The target is an ISAzo13 family transposase from Actinomycetes, possibly a single domain of it: MAIGADVESSLRAKFEAVLPHLDERSARLVLAGEARALGHGGIAAVARASGASRSRVQQGVAELDSGEKPLGRVRRTGGGRKPGR

The starting binder is a nanobody, numbered sequentially along its chain: QVQLQESGGGLVQAGDSLRLSCTTSGSTSSILAMGWFRQAPGEEREFGASISTSGVTIYADSVKGRFTISRDNAKNTVYLQMNSLKAEDTAVYYCAAKRALYGRRARNYDYWGQGTQVTVSS

A model of the two together, with the target as the first chain:
């Protein structure tokens, strides 16, 4: 409940323009970036504005953070799951 | 609760046009986009087209240029205008609605109609 209605409305307008064009993975990263930038209450506001679940947004934040690991470390290839087609 | 009802399917010849309609009822305030999927015999449901509440339209490559999705908010109805129909367009066409702005897969859609048959003969 921390994010005001004006901020949420601005997010909704942006998301209406952009999200329909994105696949699920790309959308998740965009949502995560917005949530992180907002700080406290950002995940909830982004979820409301996009229609995504809060857990989906949280997943994207985790993915965004893991993609920021320094280059030059051993990279893990392939997870324990097959990629989608 | 959201109910979706398709209409407008039928048997047509290759080259013909059809217009499908999907009327929504119930608690529709959470719906952010509507779309049409199709399922040919032995196939998975395939995304065809979608339209968001702000009017952004998305089309699968296989129908782009031939199909047009539109909406009439006063009638709570979404349309799929299908032109230049081909035999490979034969399928059950499903109207669907989702509560998220993104996603083009069937699993992204929360509500589904019963489907309407479109058969295109040569």
């Amino acid at each position: 409940m921390a994010i005001g209605a004006d901020v949420e409305s601005s997010l909704r307008a942006k998301f209406e323009a952009v999200l329909p064009h994105l696949d699920e993975r790309s959308a998740r990263l965009v949502l995560a970036g917005e949530a992180r930038a907002l700080g406290h209450g950002g995940i909830a506001a982004v979820a409301r504005a996009s229609g995504a679940s809060r857990s989906r947004v949280q997943q994207g934040v985790a993915e965004l953070d893991s993609g920021e690991k320094p280059l030059g470390r051993v990279r893990r290839t392939g997870g324990g799951r097959k990629p989608g087609r | 609760q959201v109910q979706l009802q398709e209409s407008g399917g039928g048997l047509v010849q290759a080259g013909d046009s059809l217009r499908l309609s999907c009327t929504t009822s119930g608690s529709t305030s959470s719906i952010l986009a509507m779309g049409w999927f199709r399922q040919a015999p032995g196939e998975e449901r395939e995304f065809g087209a979608s339209i968001s509440t702000s009017g952004v339209t998305i089309y699968a490559d296989s129908v782009k240029g031939r199909f047009t999705i539109s909406r009439d908010n006063a009638k709570n109805t979404v349309y799929l205008q299908m032109n230049s129909l081909k035999a490979e367009d034969t399928a059950v066409y499903y109207c669907a609605a989702k509560r998220a702005l993104y996603g083009r897969r069937a699993r992204n859609y929360d509500y589904w109609g019963q489907g309407t048959q479109v058969t295109v003969s040569s």

Every structure and outcome here is a computed view of the interface, not a laboratory measurement.

## Variant 1: p.Val56Tyr

Binder Val56, in CDR2, rests against target Pro20. If the budget covers only variants that improve binding, does p.Val56Tyr qualify?

It qualifies: predicted binding rises, and this becomes the baseline. Tyr56 lies against target Glu16 and Ala17, while binder Ser52 gains a hydrogen bond to Glu16. In this background, the ring may help seat CDR2 on that helix.

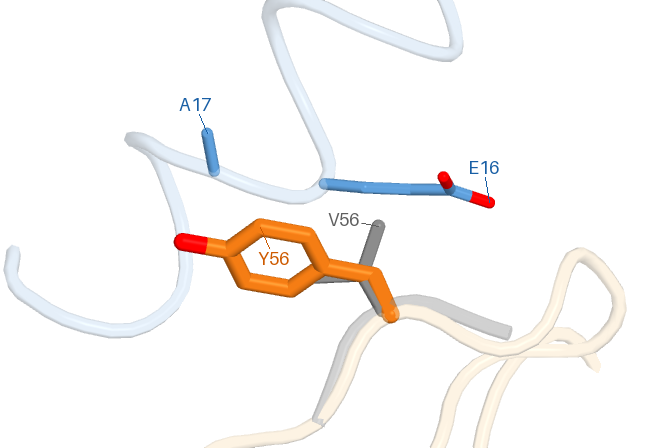
Mutation p.Val56Tyr beside target Glu16 and Ala17 (blue), with the old side chain (gray) overlaid on the pose of the new (orange). These views use one predicted model apiece and draw its polar contacts as dashes; the discussion ignores those that don't recur across predictions.

## Variant 2: p.Ser52His

Binder Ser52, in CDR2, hydrogen-bonds to target Glu16. Is p.Ser52His likely to gain or lose affinity?

It is predicted to lose a great deal. No reliable binding pose emerges, perhaps because imidazole is too bulky to replace a small hydroxyl beside the carboxylate.

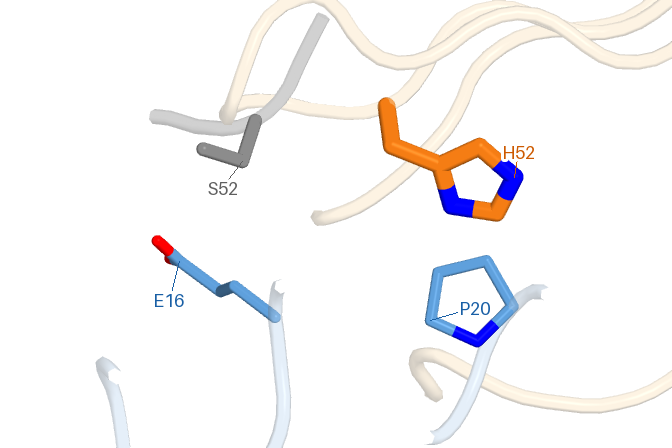
Mutation p.Ser52His with target Glu16 and Pro20.

## Variant 3: p.Tyr56Gly

Binder Tyr56 covers target Glu16 and Ala17. Is p.Tyr56Gly tolerated without loss of affinity?

No, predicted affinity falls sharply. Gly56 makes no lasting contact, and binder Gly103 and Arg104 lose backbone hydrogen bonds to target Leu19 and Pro20. Removing the side chain appears to loosen CDR3 as well.

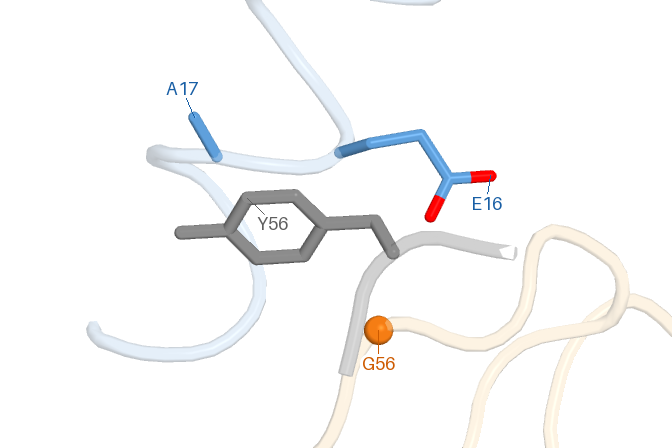
Mutation p.Tyr56Gly with target Glu16 and Ala17.

## Variant 4: p.Leu101Met

Binder Leu101, in CDR3, nestles among target Phe15, Glu16, Leu19 and Ser50, with a backbone hydrogen bond to Ser50. Does p.Leu101Met qualify as an improvement?

It doesn't; modelled binding drops steeply. Met101 reaches target Arg12 but loses Ser50, and neighbouring CDR3 residues lose contacts too. Leucine's branched shape probably matters beyond its hydrophobicity.

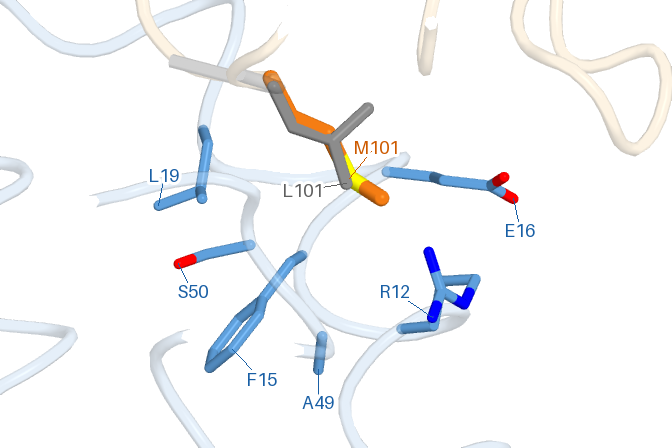
Mutation p.Leu101Met with target Arg12, Phe15, Leu19 and Ser50.

## Variant 5: p.Ser54Ile

Binder Ser54, in CDR2, also hydrogen-bonds to target Glu16. Should affinity rise or fall with p.Ser54Ile?

A large fall is predicted, and the nanobody cannot be placed with confidence. Isoleucine removes the hydroxyl and likely crowds the charged group with hydrocarbon.

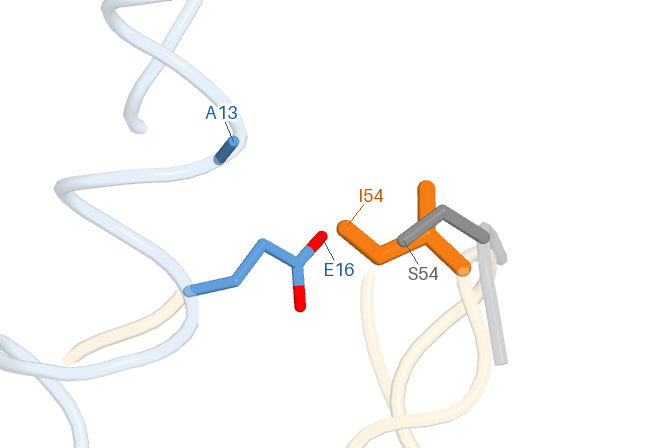
Mutation p.Ser54Ile with target Ala13 and Glu16.

## Variant 6: p.Tyr56Trp

The binder's Tyr56 ring meets target Glu16 and Ala17. Is p.Tyr56Trp tolerated?

Yes, with predicted affinity about unchanged, so the baseline keeps tyrosine. Trp56 touches the same residues, suggesting that the extra ring adds little useful surface.

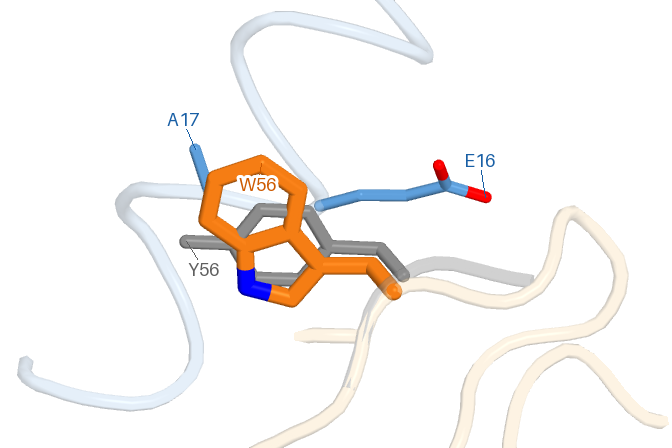
Mutation p.Tyr56Trp with target Glu16 and Ala17.

## Variant 7: p.Ser52Asn

Binder Ser52 sits against target Glu16 and hydrogen-bonds to it. Does p.Ser52Asn earn a place by improving binding?

It doesn't; predicted binding is far weaker, with no dependable pose. Asparagine can also donate hydrogen bonds, so serine's size and geometry seem to matter.

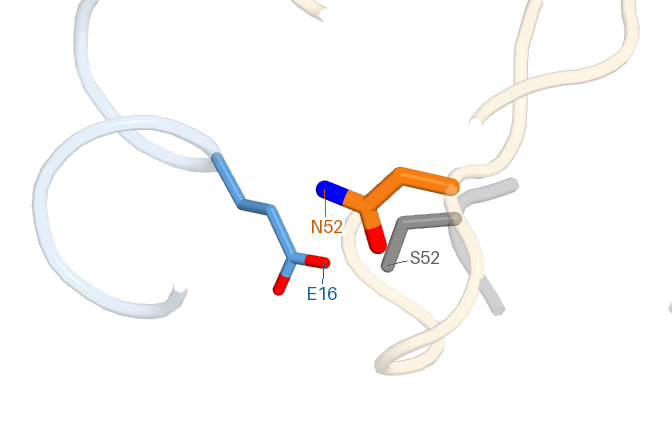
Mutation p.Ser52Asn with target Glu16.

## Variant 8: p.Arg104Asn

Binder Arg104, in CDR3, shares a backbone hydrogen bond with target Pro20. Is p.Arg104Asn likely to gain or lose affinity?

A gain is predicted, and the mutation joins the baseline. Asn104 fits against Pro20, although binder Tyr102 loses contact with target Leu19. A short, neutral side chain may suit the proline better than a long, charged one.

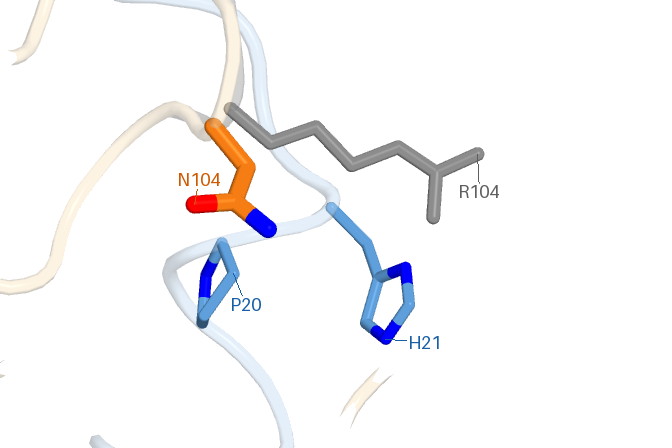
Mutation p.Arg104Asn with target Pro20 and His21.

## Variant 9: p.Leu101Val

Binder Leu101 bridges target Phe15, Glu16, Leu19 and Ser50. Does affinity survive p.Leu101Val?

No, the computed loss is large. Val101 touches target Gly51 and Ala52 instead, without the backbone bond to Ser50. Valine branches close to the backbone and probably cannot fill the same hydrophobic space.

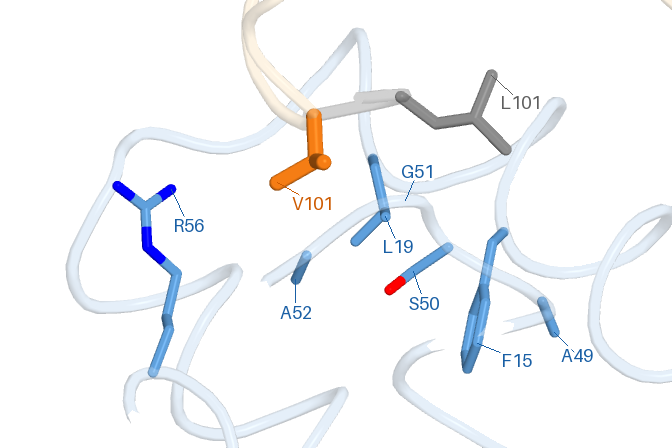
Mutation p.Leu101Val with target Phe15, Leu19, Gly51 and Ala52.

## Variant 10: p.Leu32Phe

Binder Leu32, in CDR1, only grazes target Arg12, Ala49, Ser50 and Gly51. On a budget reserved for stronger binders, does p.Leu32Phe qualify?

It doesn't; predicted binding goes down. Phe32 presses against Arg12, Ser50 and Gly51, and binder Thr53 gains a hydrogen bond to Arg12. These added contacts do not explain the loss.

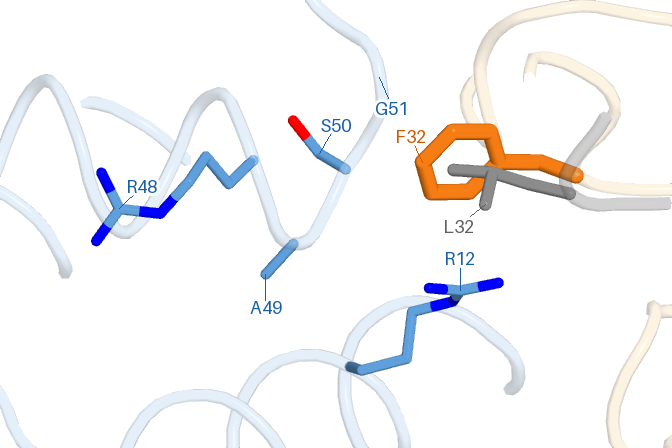
Mutation p.Leu32Phe with target Arg12, Ser50 and Gly51.

## Variant 11: p.Leu32Thr and p.Ile58Tyr

Binder Leu32 skims the target around Ser50, while Ile58, in CDR2, leans on target Pro20. Do p.Leu32Thr and p.Ile58Tyr together gain or lose affinity?

They are expected to lose it. Thr32 stays peripheral, and Tyr58 hydrogen-bonds to the target backbone at Glu16 and Ala17. However, binder Ala100 and Tyr102 lose target Gly51 and Ala52, which may outweigh that gain. Neither mutation can be blamed alone.

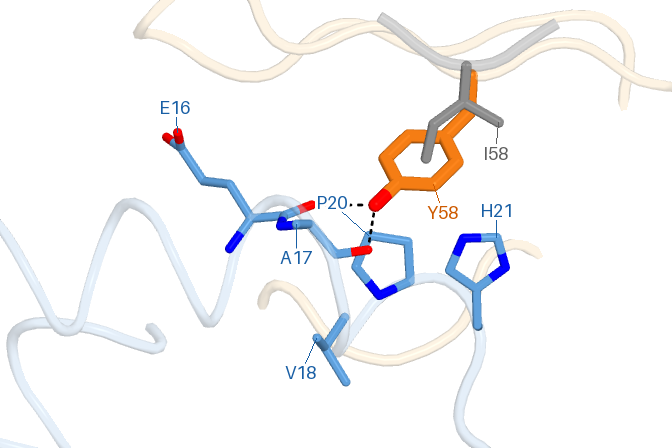
Mutation p.Ile58Tyr with target Glu16, Ala17, Pro20 and His21.

## Variant 12: p.Ser52Asn and p.Leu101Met

Binder Ser52 bonds to target Glu16, and binder Leu101 sits against target Phe15 and Leu19. Is p.Ser52Asn with p.Leu101Met tolerated?

No, much of the predicted affinity is lost, and the pose is uncertain. Each mutation is damaging alone, and neither appears to compensate for the other.

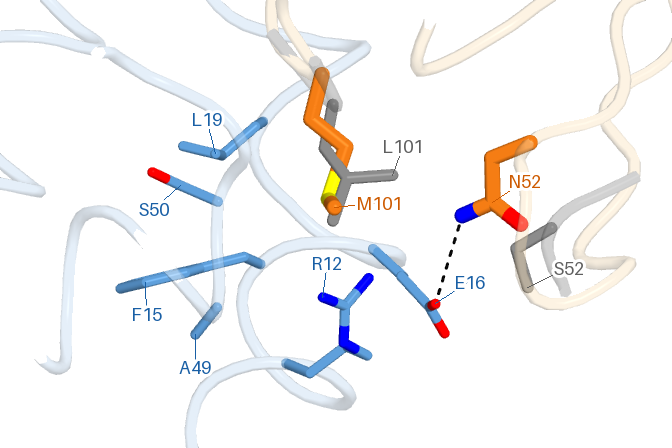
Mutations p.Ser52Asn and p.Leu101Met with target Phe15, Glu16, Leu19 and Ser50.

## Variant 13: p.Arg99Thr

Binder Arg99, in CDR3, just brushes target Ser50 and Gly51. Does p.Arg99Thr count as an improvement?

It doesn't; predicted binding is essentially flat, and arginine stays. Thr99 brushes the same residues, suggesting that this side chain contributes little.

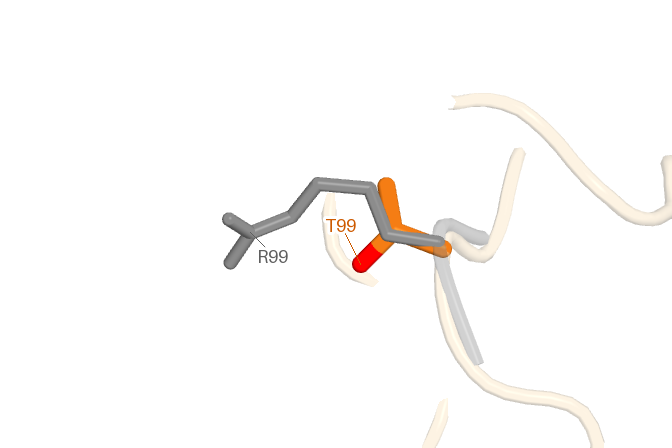
Mutation p.Arg99Thr, with no target residue near enough to draw.

## Variant 14: p.Arg99Lys and p.Leu101Ile

Binder Arg99 lies at the fringe near target Ser50, whereas binder Leu101 engages target Phe15, Glu16, Leu19 and Ser50. Which way does affinity move with p.Arg99Lys and p.Leu101Ile?

It is predicted to fall. The pose shifts, Lys99 has no stable contact, and Ile101 moves to target Gly51 and Ala52. The resemblance to valine suggests that beta-branching fits poorly at 101, though this variant does not isolate it.

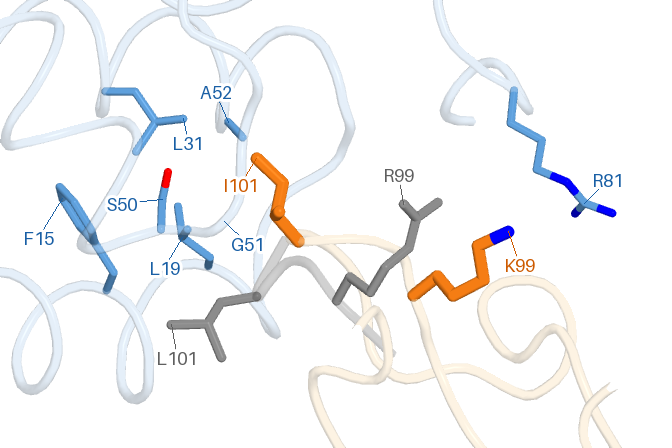
Mutations p.Arg99Lys and p.Leu101Ile with target Phe15, Leu19, Gly51 and Ala52.

## Variant 15: p.Thr53Val and p.Tyr102His

Binder Thr53, in CDR2, lightly touches target Arg12 and Glu16. In CDR3, Tyr102 contacts target Ala27, Ala52 and Arg56, hydrogen-bonding to the arginine. Are p.Thr53Val and p.Tyr102His tolerated together?

Yes, and predicted affinity even improves, so both enter the baseline. Val53 remains marginal, His102 settles against target Glu24 and Ala27, and binder Ser54 adds a backbone hydrogen bond to Glu16. The smaller polar ring may suit acidic Glu24, or valine may adjust CDR2; the credit cannot be divided.

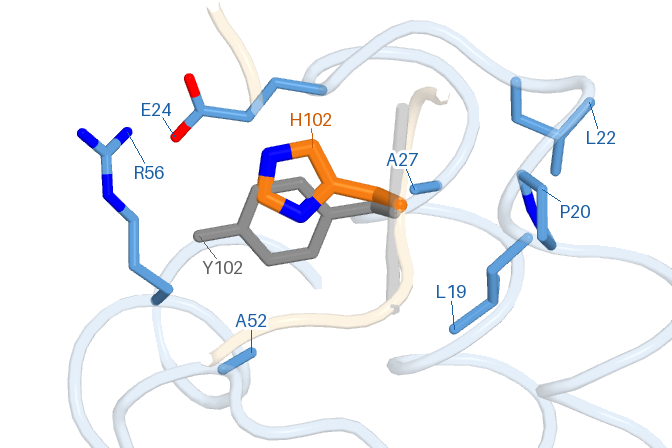
Mutation p.Tyr102His with target Glu24, Ala27, Ala52 and Arg56.

## Variant 16: p.Leu32Trp and p.Ser52Asn

Binder Leu32 skirts target Arg12 and Arg48 through Gly51, while binder Ser52 bonds to target Glu16. Does p.Leu32Trp with p.Ser52Asn qualify as an improvement?

It doesn't; modelled binding falls heavily, leaving no trustworthy pose. Asn52 does this alone in an earlier baseline, so tryptophan's share is unknown.

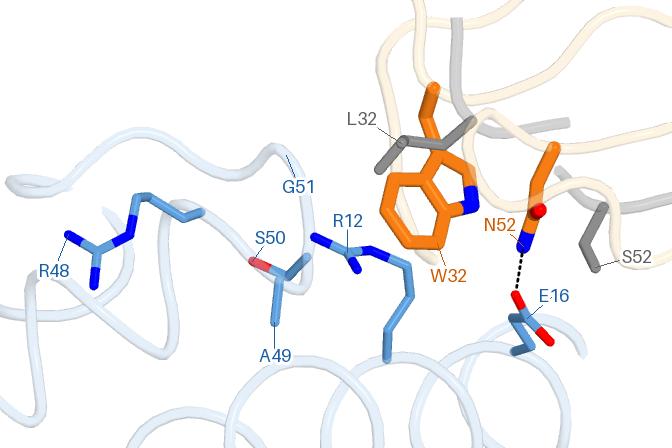
Mutations p.Leu32Trp and p.Ser52Asn with target Arg12, Glu16 and Ser50.

## Variant 17: p.Leu32Glu

Binder Leu32 makes glancing contact with target Arg12 and Arg48 through Gly51. Is p.Leu32Glu likely to gain or lose affinity?

A severe loss is predicted, with no settled pose. Despite the nearby arginines, the carboxylate may shed water without forming a good salt bridge.

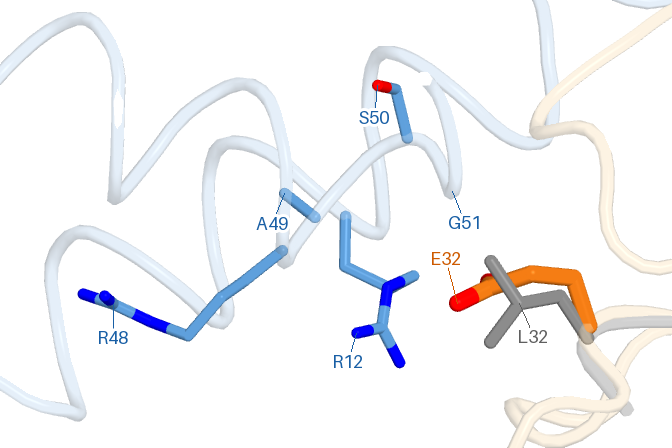
Mutation p.Leu32Glu overlaid on the baseline pose, with target Arg12 and Arg48 through Gly51.

## Variant 18: p.Tyr56Gly

Binder Tyr56 still lies against target Glu16 and Ala17. Is p.Tyr56Gly tolerated in the current baseline?

No, predicted affinity is lost, though less drastically than before. Gly56 again holds no steady contact, but CDR3 keeps its bonds, perhaps steadied by the intervening mutations.

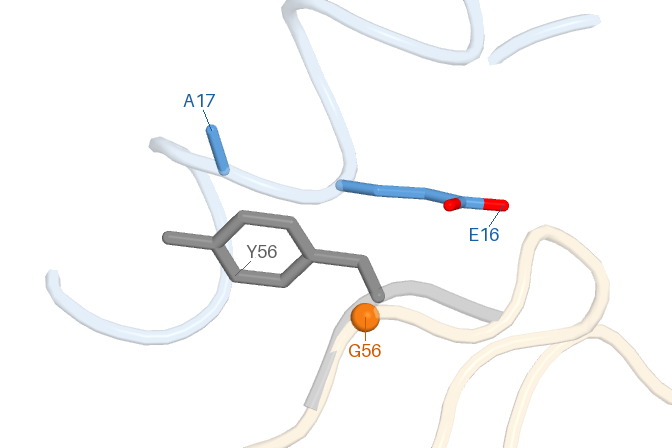
Mutation p.Tyr56Gly beside target Glu16 and Ala17.

## Variant 19: p.Tyr56Val

The mutation p.Tyr56Val replaces the binder's ring on target Glu16 and Ala17 with the starting residue. Does it qualify as an improvement?

It doesn't; predicted binding is about level, and tyrosine stays. Val56 scarcely reaches Glu16, so the ring's earlier advantage seems to depend on the surrounding sequence.

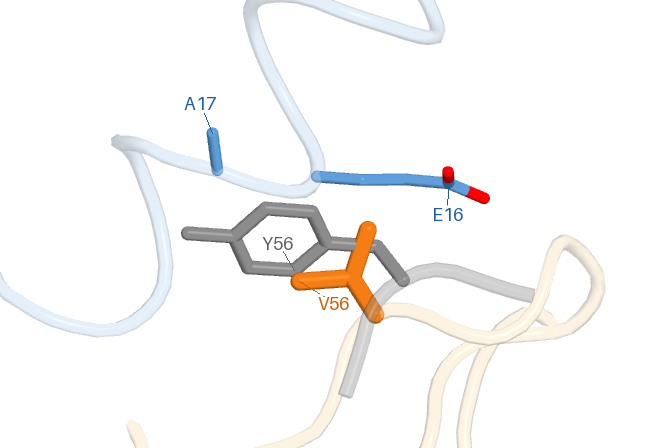
Mutation p.Tyr56Val with target Glu16 and Ala17.

## What the predictions favor

The best design carries p.Thr53Val, p.Val56Tyr, p.Tyr102His and p.Arg104Asn. Its interface is confidently modelled, and its predicted binding is far better than the starting nanobody's.

Its sequence is: QVQLQESGGGLVQAGDSLRLSCTTSGSTSSILAMGWFRQAPGEEREFGASISVSGYTIYADSVKGRFTISRDNAKNTVYLQMNSLKAEDTAVYYCAAKRALHGNRARNYDYWGQGTQVTVSS

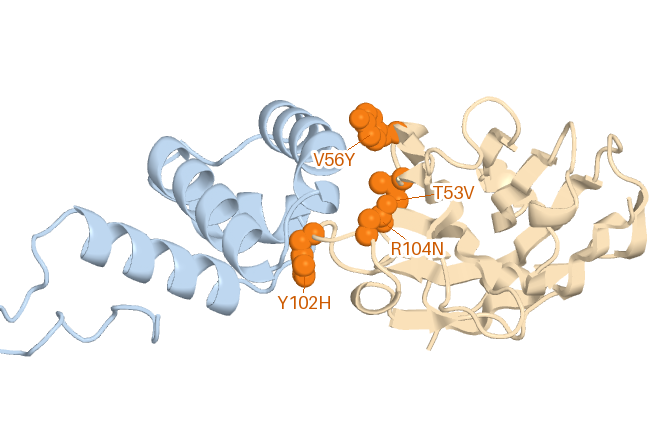
The final complex, with the target pale blue, the binder pale orange and the mutated side chains as orange spheres.

The predictions favor small hydroxyl side chains at binder positions 52 and 54, both bonding to target Glu16, and leucine at 101, spanning target Phe15, Leu19 and Ser50. CDR3 also holds on through its backbone, with Gly103 bonding to target Leu19 and Leu22, and Asn104 to target Pro20. Asparagine is preferred to arginine at 104, while binder His102 and Val53 are supported only as a pair.

Binder position 56 favors having a side chain: tyrosine helps early, tryptophan matches it, and valine suffices later. Position 99 accepts threonine as readily as arginine.

In the binder, the predictions argue against larger residues at 52 or 54, glycine at 56, methionine or beta-branched residues at 101, and phenylalanine or glutamate in place of Leu32.